# Reshaping a helical minibinder against fumarate hydratase

The starting design is a 94-residue minibinder that lays its first and third helices across a patch of strands and loops on fumarate hydratase from the Terrabacteria group. All structures and outcomes here come from computed predictions, with nothing measured in the lab.

Target sequence: MSNQAPSSLDVGERVVFSGRILCGRDAVLPKVCQLFADGKLDQLDADFNGAAILHTAVSNAGIGPTSSNKLEIEESFESLCEAGVRVFLGKGAIKPETVSILGDHEAIFAVVPPVTALMGKGMRTRRCVAFPELGMEALYEIELEECPAIVAAAHGRSIF

Starting binder: PSEEERKRYDKFSRMWYIAATEDMLEWAREAGNEKHAEVLKQILSLLKKMSDKGLRRVIKLFAIVYMMSNEDIPPEELEKLLRELLELMKRNPN

Predicted starting complex, target first:
Amino acid sequence: MSNQAPSSLDVGERVVFSGRILCGRDAVLPKVCQLFADGKLDQLDADFNGAAILHTAVSNAGIGPTSSNKLEIEESFESLCEAGVRVFLGKGAIKPETVSILGDHEAIFAVVPPVTALMGKGMRTRRCVAFPELGMEALYEIELEECPAIVAAAHGRSIF
Amino acid sequence: PSEEERKRYDKFSRMWYIAATEDMLEWAREAGNEKHAEVLKQILSLLKKMSDKGLRRVIKLFAIVYMMSNEDIPPEELEKLLRELLELMKRNPN
């Protein structure tokens, strides 16, 4: 992410972000939420406080497909916000209830391109943080450079 | 943001829009939806020609259309959104 706080961004704003981000989608995010509910999230070698999560899988060839907002992903936003996540990157619409939850936590949702269509230059490192048995669906940390996005939800408002 | 940062963002944004449109076109072709494919080809052509200023004017509707294309909505509703985007792009070439 840029040096701007997520709460400084408005719906419709174009952003380019760089930095370390977490990657996880429908298979792993419920497991992460369960760890949080059990008070065990700090056992992971990752800092969720102020973090960004990209809804995608990661493979040896690079960043995998970005998921739409499936039920498992949609249900994860509140718990992840409570854990400190403030930026959610993906595609697909999100429910008004989720938009409100994001706003209450000063968090945002931004739409990213199909990351498989981005050049491999946008990914610098990858590290499996948790649930390696899930393979490419595990929770990963990557260092991403120059990923363009469009803010789709902020401050209790959505682009819809 | 500096002038160089804005130019760099505009460059990456165009690549973003093109990649997203190609994704939608692939989906339309796989589904056999020739009406969607026809509109998306026109959108793709305009994305390659439009000014950065024109692209900035259509960014919100583009994002909505892309997000809705990833939802399970009726094909005729998506077609309506695609045509609305195309019309807006035609009015904002520069």

On binder helix 1, Trp16 lies in a hydrophobic patch around the target's Val111, Pro148 and Ile150, while Arg8, Asp10 and Asp23 form salt bridges with target Glu146, Arg14 and Lys91, respectively. Helix 3 runs over target Ile150, Ile159 and Phe160, and the loop after it reaches target Ala93. Each design below changes the parent, meaning the best design so far, and is compared with it.

## Along both helices

The first design is Arg56→Gln/Met68→Trp. In helix 3, Arg56 lies against target Arg14 despite their shared positive charge, and Met68 rests on target Phe160. Predicted affinity decreases sharply, and the model cannot place the binder with confidence. Tryptophan may be too bulky here, or glutamine may give up useful packing.

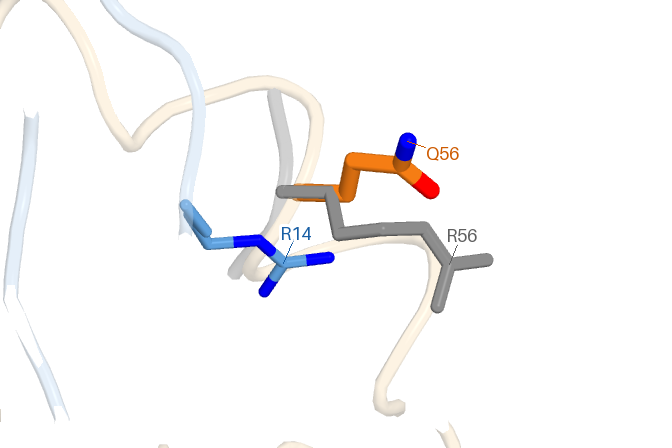
Arg56→Gln beside target Arg14, with the old side chain in gray, the new one in orange and the target in blue. Each close-up shows one of several predicted models, with close polar atoms joined by dashes; the text follows the consensus of the predictions, so the two can differ.

Met15→Trp/Trp16→Asp shifts the tryptophan along helix 1. Met15 has no consistent partner, whereas Trp16 covers target Val111, Val112, Pro113, Pro148 and Ile150. The design is far less likely to bind, by the model, and has no reliable pose. Burying a charged aspartate in this nonpolar patch is probably costly, and the tryptophan next door does not rescue the design.

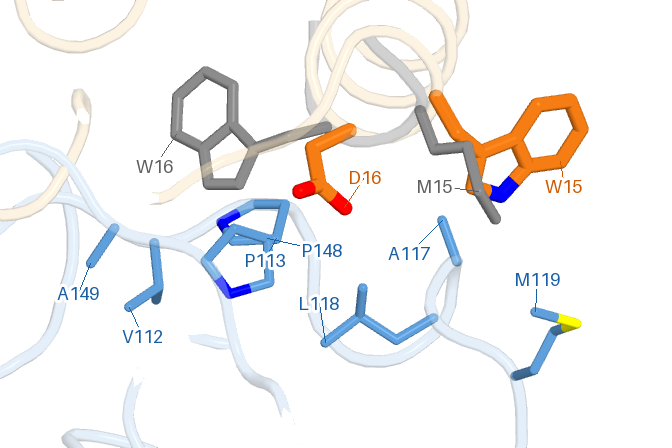
Met15→Trp/Trp16→Asp overlaid on the parent's pose, near target Pro113, Leu118 and Pro148.

Trp27→Lys changes a helix 1 residue that makes no lasting contact with the target. This design is a better predicted binder and becomes the parent. Lys27 sits near the like-charged target Lys91, while binder Tyr66 loses touch with that lysine and binder Met67 with target Gly92. These contacts do not explain the gain; perhaps a polar side chain suits this spot better than an unused aromatic ring.

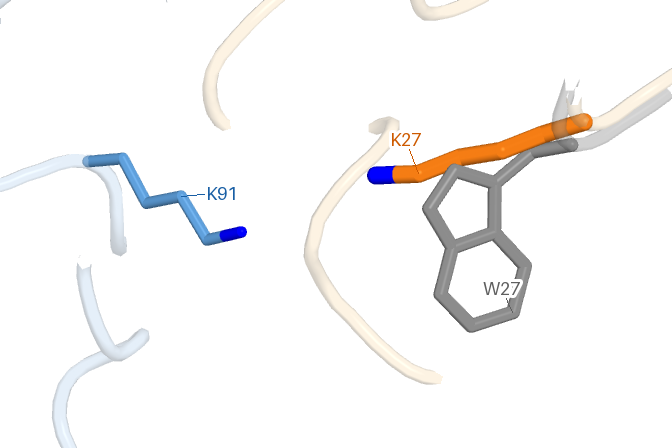
Trp27→Lys next to target Lys91.

Trp16→Lys replaces the ring that, in this parent, both covers the hydrophobic patch and hydrogen-bonds to the backbone of target Val111. The change is expected to reduce affinity greatly, and no dependable complex emerges. Made alone, it shows that position 16 matters. A flexible, charged chain is presumably a poor substitute for a broad ring among valines and prolines.

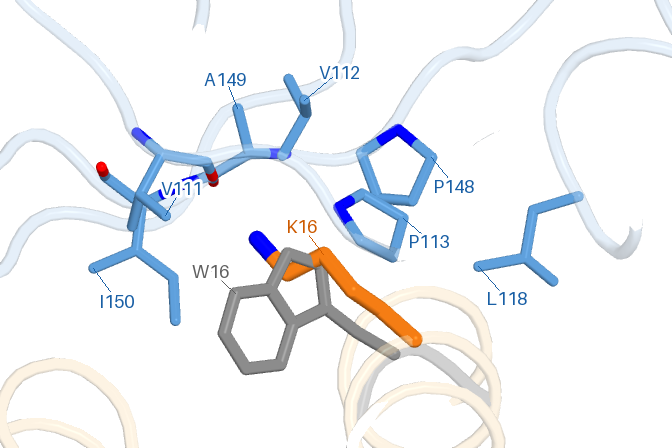
Trp16→Lys overlaid on the parent's pose, among target Val111, Pro113, Pro148 and Ile150.

Arg56→Gln/Asn70→Trp alters both ends of helix 3, where Arg56 meets target Arg14 and Asn70 touches target Lys91. The design is predicted to bind much worse, with its placement uncertain. Gln56 has now appeared in two large losses, which casts suspicion on it, but each time a bulky new tryptophan could be responsible.

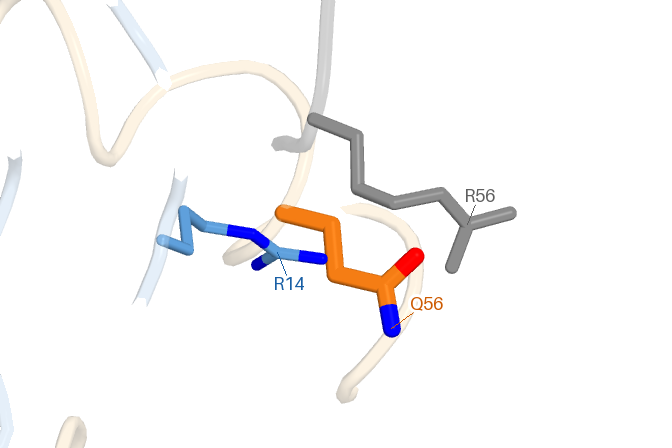
Arg56→Gln alongside target Arg14.

## The binder's loop and helix 1

Glu5→Arg/Glu71→Tyr replaces two acidic residues. Glu5 in helix 1 has no regular target contact, while Glu71 in the loop leans on target Ala93 and hydrogen-bonds to its backbone. The result is a far poorer predicted binder, without a trustworthy pose. The pair makes the binder more positive, which may be unwelcome at a site bearing target Arg14 and Lys91.

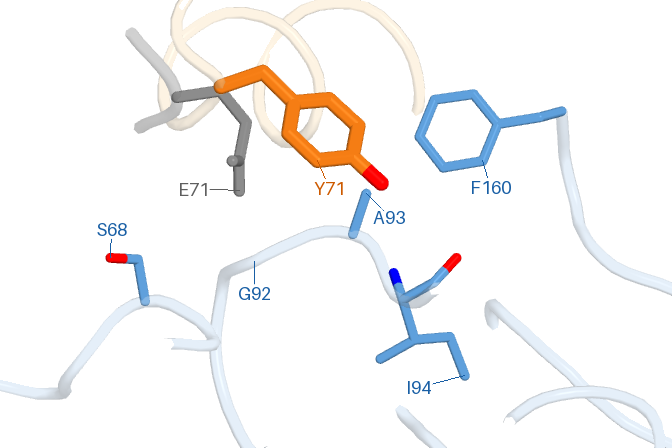
Glu71→Tyr near target Gly92, Ala93 and Phe160.

Ser13→Gln/Trp16→Ser changes a serine that hydrogen-bonds to target Arg14, together with the tryptophan on the hydrophobic patch. Predicted affinity falls steeply, and the model settles on no clear arrangement. Small, polar Ser16 probably leaves much of the patch uncovered, although Gln13 may contribute.

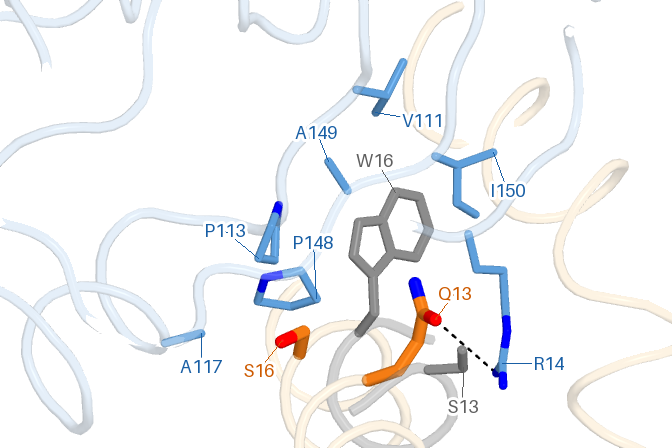
Ser13→Gln/Trp16→Ser with target Arg14, Val111, Pro148 and Ile150.

Glu71→Arg reverses the charge of the loop residue that bonds to target Ala93. This design is predicted to bind worse. Arg71 still touches Ala93 but makes no hydrogen bond to it, and binder Met67 regains contact with target Gly92. One plausible cost is the positive charge brought to a target loop that already carries Lys91.

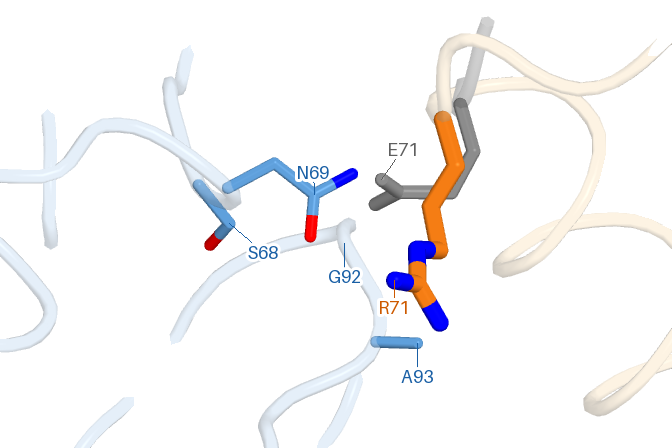
Glu71→Arg beside target Asn69, Gly92 and Ala93.

## Around the target's proline pair

Lys60→Met/Tyr66→Ile changes two helix 3 residues: Lys60 lies along target Gly12 and Ile159, and Tyr66 covers target Val111 and Pro114. By the model, the design is much less likely to bind, and its position is unresolved. Isoleucine may lack the reach of the tyrosine ring, though its effect cannot be separated from that of Met60.

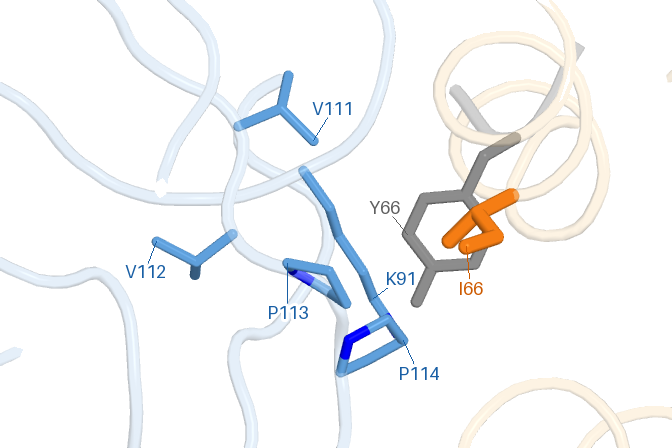
Tyr66→Ile near target Lys91, Val111 and Pro114.

Ala20→Leu/Tyr66→Trp enlarges two binder residues facing target Pro114, which Ala20 only grazes and Tyr66 rests against. The pair is expected to reduce affinity severely, and yields no convincing pose. Adding bulk from both helices may crowd the proline loop, which has little freedom to move aside.

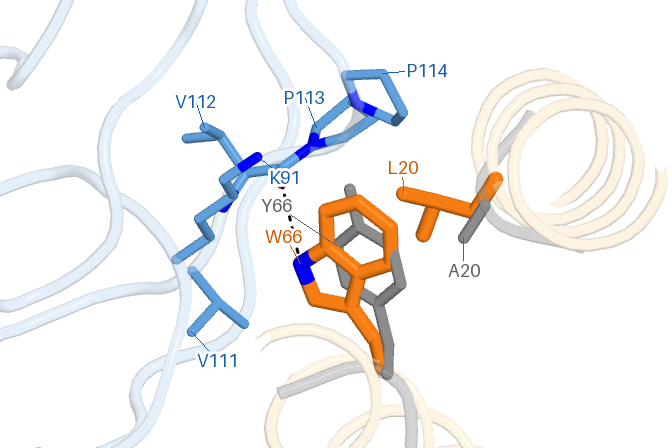
Ala20→Leu/Tyr66→Trp around target Val111, Pro113 and Pro114.

Ala20→Lys/Arg56→Asp puts a positive charge where alanine brushes target Pro114 and a negative one where arginine meets target Arg14. Predicted affinity decreases greatly, leaving no reliable contacts to inspect. Aspartate might look like a natural partner for Arg14, but it could be too short to replace arginine's packing. Alternatively, lysine may not fit at position 20.

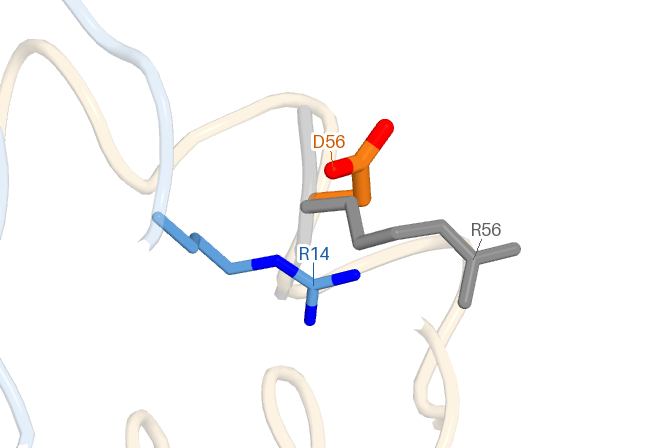
Arg56→Asp overlaid on the parent's pose, beside target Arg14.

Trp16→Tyr/Asn70→Glu exchanges the ring on the hydrophobic patch and the asparagine touching target Lys91. The design is a much poorer predicted binder, and the model is unsure where it sits. Tyrosine's hydroxyl may be hard to bury, or glutamate may fit badly at the end of helix 3 despite the nearby positive charge.

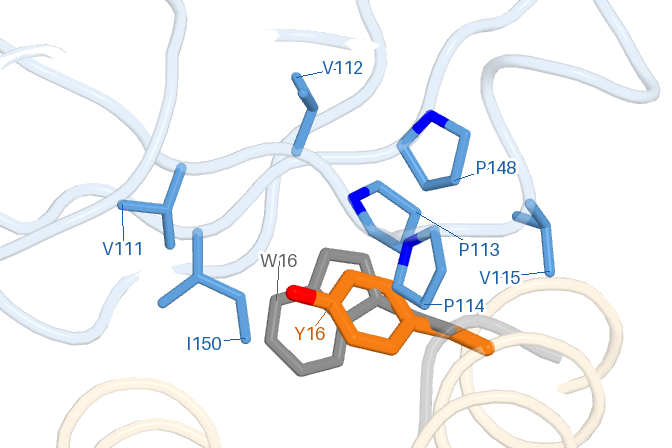
Trp16→Tyr among target Val111, Pro113, Pro148 and Ile150.

## Helix 1 and the hydrophobic patch

Arg8→Met/Tyr9→Ile replaces an arginine salt-bridged to target Glu146 and a tyrosine resting on target Val16. Predicted affinity increases greatly, and both changes join Lys27 in the new parent. Met8 only skims Glu146, and Ile9 lies against target Arg14.

Contacts shift elsewhere too. Binder Ala19 and Ala20 meet target Pro113, and Trp16 trades target Val112 for Ala149. Binder Ser13 loses its hydrogen bond to Arg14, and Lys60 leaves target Gly12. The slimmer nonpolar pair may let helix 1 seat more comfortably, but neither change can be credited alone.

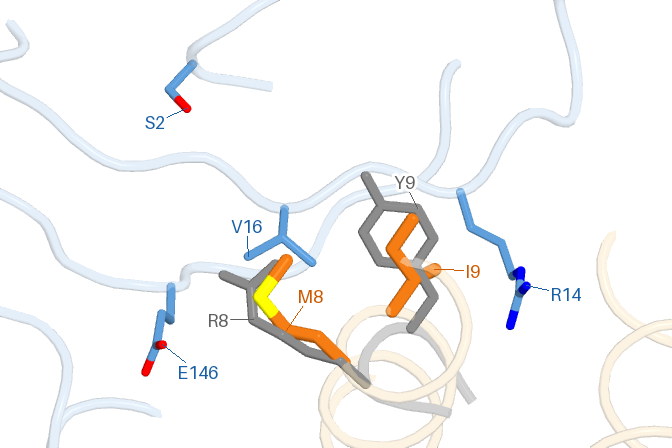
Arg8→Met/Tyr9→Ile with target Arg14, Val16 and Glu146.

Ala20→Trp/Lys27→Tyr puts rings in place of the alanine now touching target Pro113 and the lysine near target Lys91. This design is predicted to bind far worse and has no well-defined pose. Tryptophan probably overfills the space at position 20, and an aromatic residue at 27 may undo the earlier benefit of lysine.

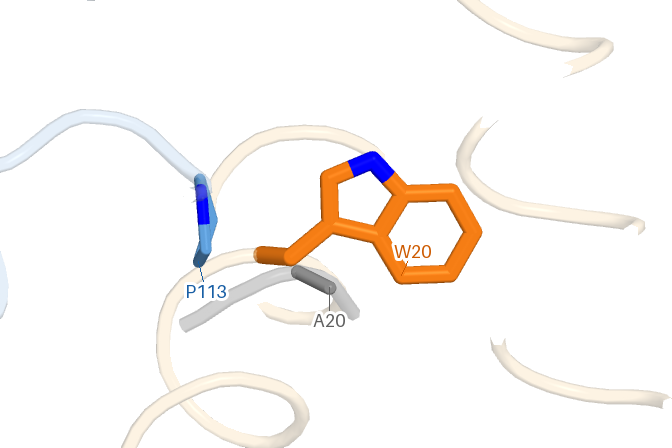
Ala20→Trp overlaid on the parent's pose, next to target Pro113.

Trp16→Phe/Ile59→Thr changes two binder residues that share target Ile150. Trp16 also hydrogen-bonds to the backbone of target Val111, and Ile59 touches target Arg14. The design is more likely to bind, by the model, and takes over as parent.

Phe16 lacks the hydrogen bond but keeps the nonpolar contacts and adds target Val112, while Thr59 retains isoleucine's partners. Binder Tyr17, Lys60 and Tyr66 pick up target Ile150, Gly12 and Pro114, respectively. Binder Ala19 and Ala20 part from target Pro113, and Asp23 loses its salt bridge to target Lys91. A compact, wholly nonpolar ring may fit the patch better, though Thr59 could also account for the gain.

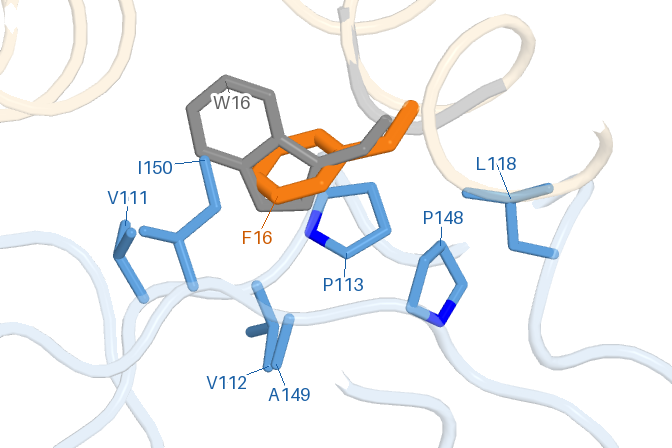
Trp16→Phe among target Val111, Val112, Pro113, Pro148 and Ile150.

## The rim of the interface

Met8→Val shortens a side chain that, in this parent, rests on target Val16. Predicted affinity is about the same, so the parent stays. Val8 scarcely reaches Val16, and binder Met15 loses a contact with target Leu118, suggesting that neither contact contributes much.

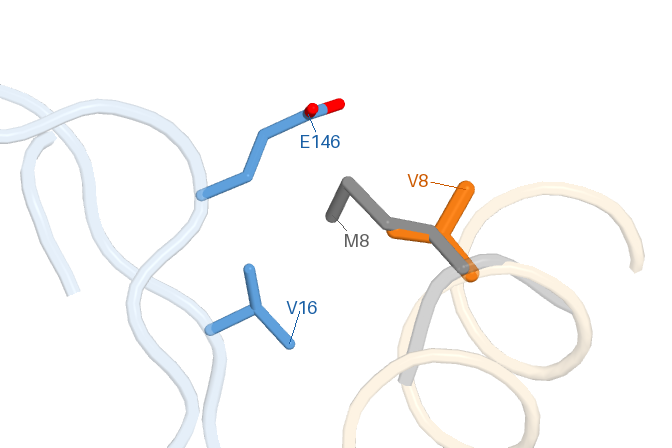
Met8→Val near target Val16 and Glu146.

Phe12→Leu/Asp23→Glu changes a ring lying on target Val16, Glu146 and Pro148, and an aspartate touching target Pro114. The design is predicted to bind about as well as the parent and is not carried forward. Both new residues keep those partners, and Glu23 adds a salt bridge to target Lys91. Binder Ala19 gains target Pro114, while Met8 loses target Val16. The bridge may be worth little in competition with water, or small effects may cancel.

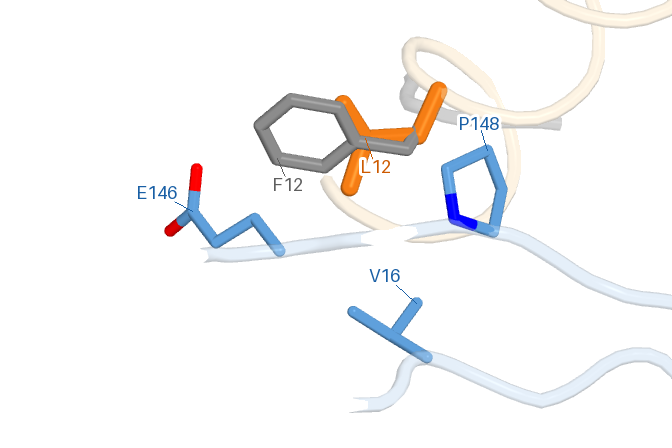
Phe12→Leu against target Val16, Glu146 and Pro148.

Glu71→Trp replaces the loop glutamate that hydrogen-bonds to the backbone of target Ala93. The change is expected to leave affinity essentially unaltered, and the parent is kept. Trp71 touches Ala93 without the bond, and binder Met15 slips off target Leu118. The hydrogen bond therefore looks replaceable, which fits the idea that charge is arginine's drawback here.

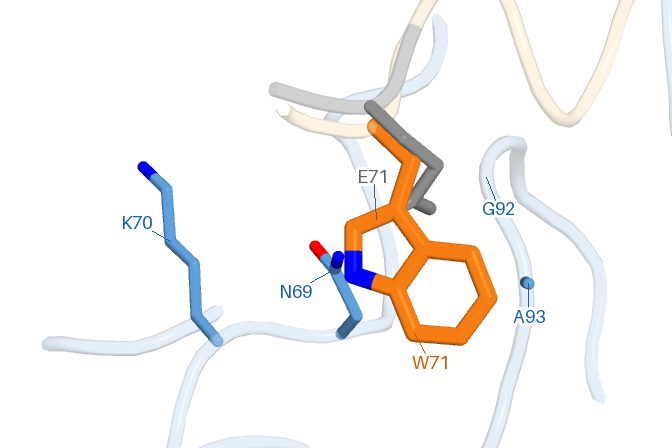
Glu71→Trp beside target Lys70, Gly92 and Ala93.

## What this surface wants from a binder

The best design overall carries Arg8→Met/Tyr9→Ile/Trp16→Phe/Trp27→Lys/Ile59→Thr. It is a far better predicted binder than the start, with a confidently modelled interface.

Final binder: PSEEERKMIDKFSRMFYIAATEDMLEKAREAGNEKHAEVLKQILSLLKKMSDKGLRRVTKLFAIVYMMSNEDIPPEELEKLLRELLELMKRNPN

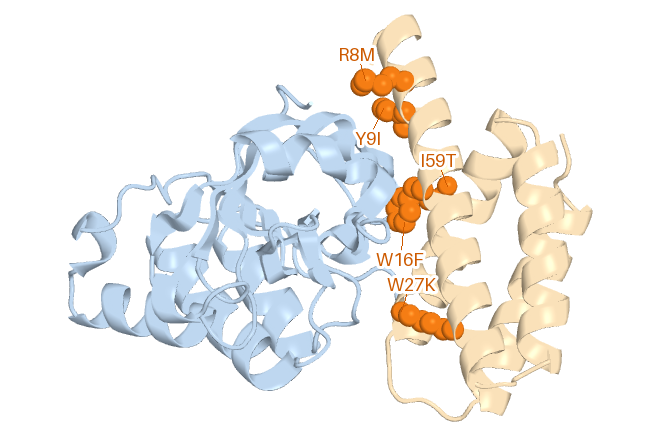
The final complex, with the target in pale blue, the binder in pale orange and side chains that differ from the start as orange spheres.

The predictions favor a nonpolar aromatic ring at binder position 16, covering the target patch around Val111, Pro113, Pro148 and Ile150. Tryptophan serves, and phenylalanine paired with Thr59 does better. Helix 3 extends this surface, with Tyr66 on target Val111 and Pro114, and Ile64, Met67 and Met68 around target Phe160, although none of these is changed alone.

Near target Arg14 and Val16, the predictions prefer medium-sized nonpolar residues at binder positions 8 and 9, even at the price of a salt bridge. At position 27 they prefer lysine to tryptophan. They tolerate valine at 8, leucine at 12 together with glutamate at 23, and tryptophan at 71.

The clearest things to avoid are lysine at binder position 16 and arginine at 71. Paired changes also argue, less directly, against other polar residues at 16, anything large in place of Ala20, and replacing Arg56, Tyr66 or Asn70. Overall, the predictions favor well-fitted nonpolar packing over additional salt bridges and hydrogen bonds.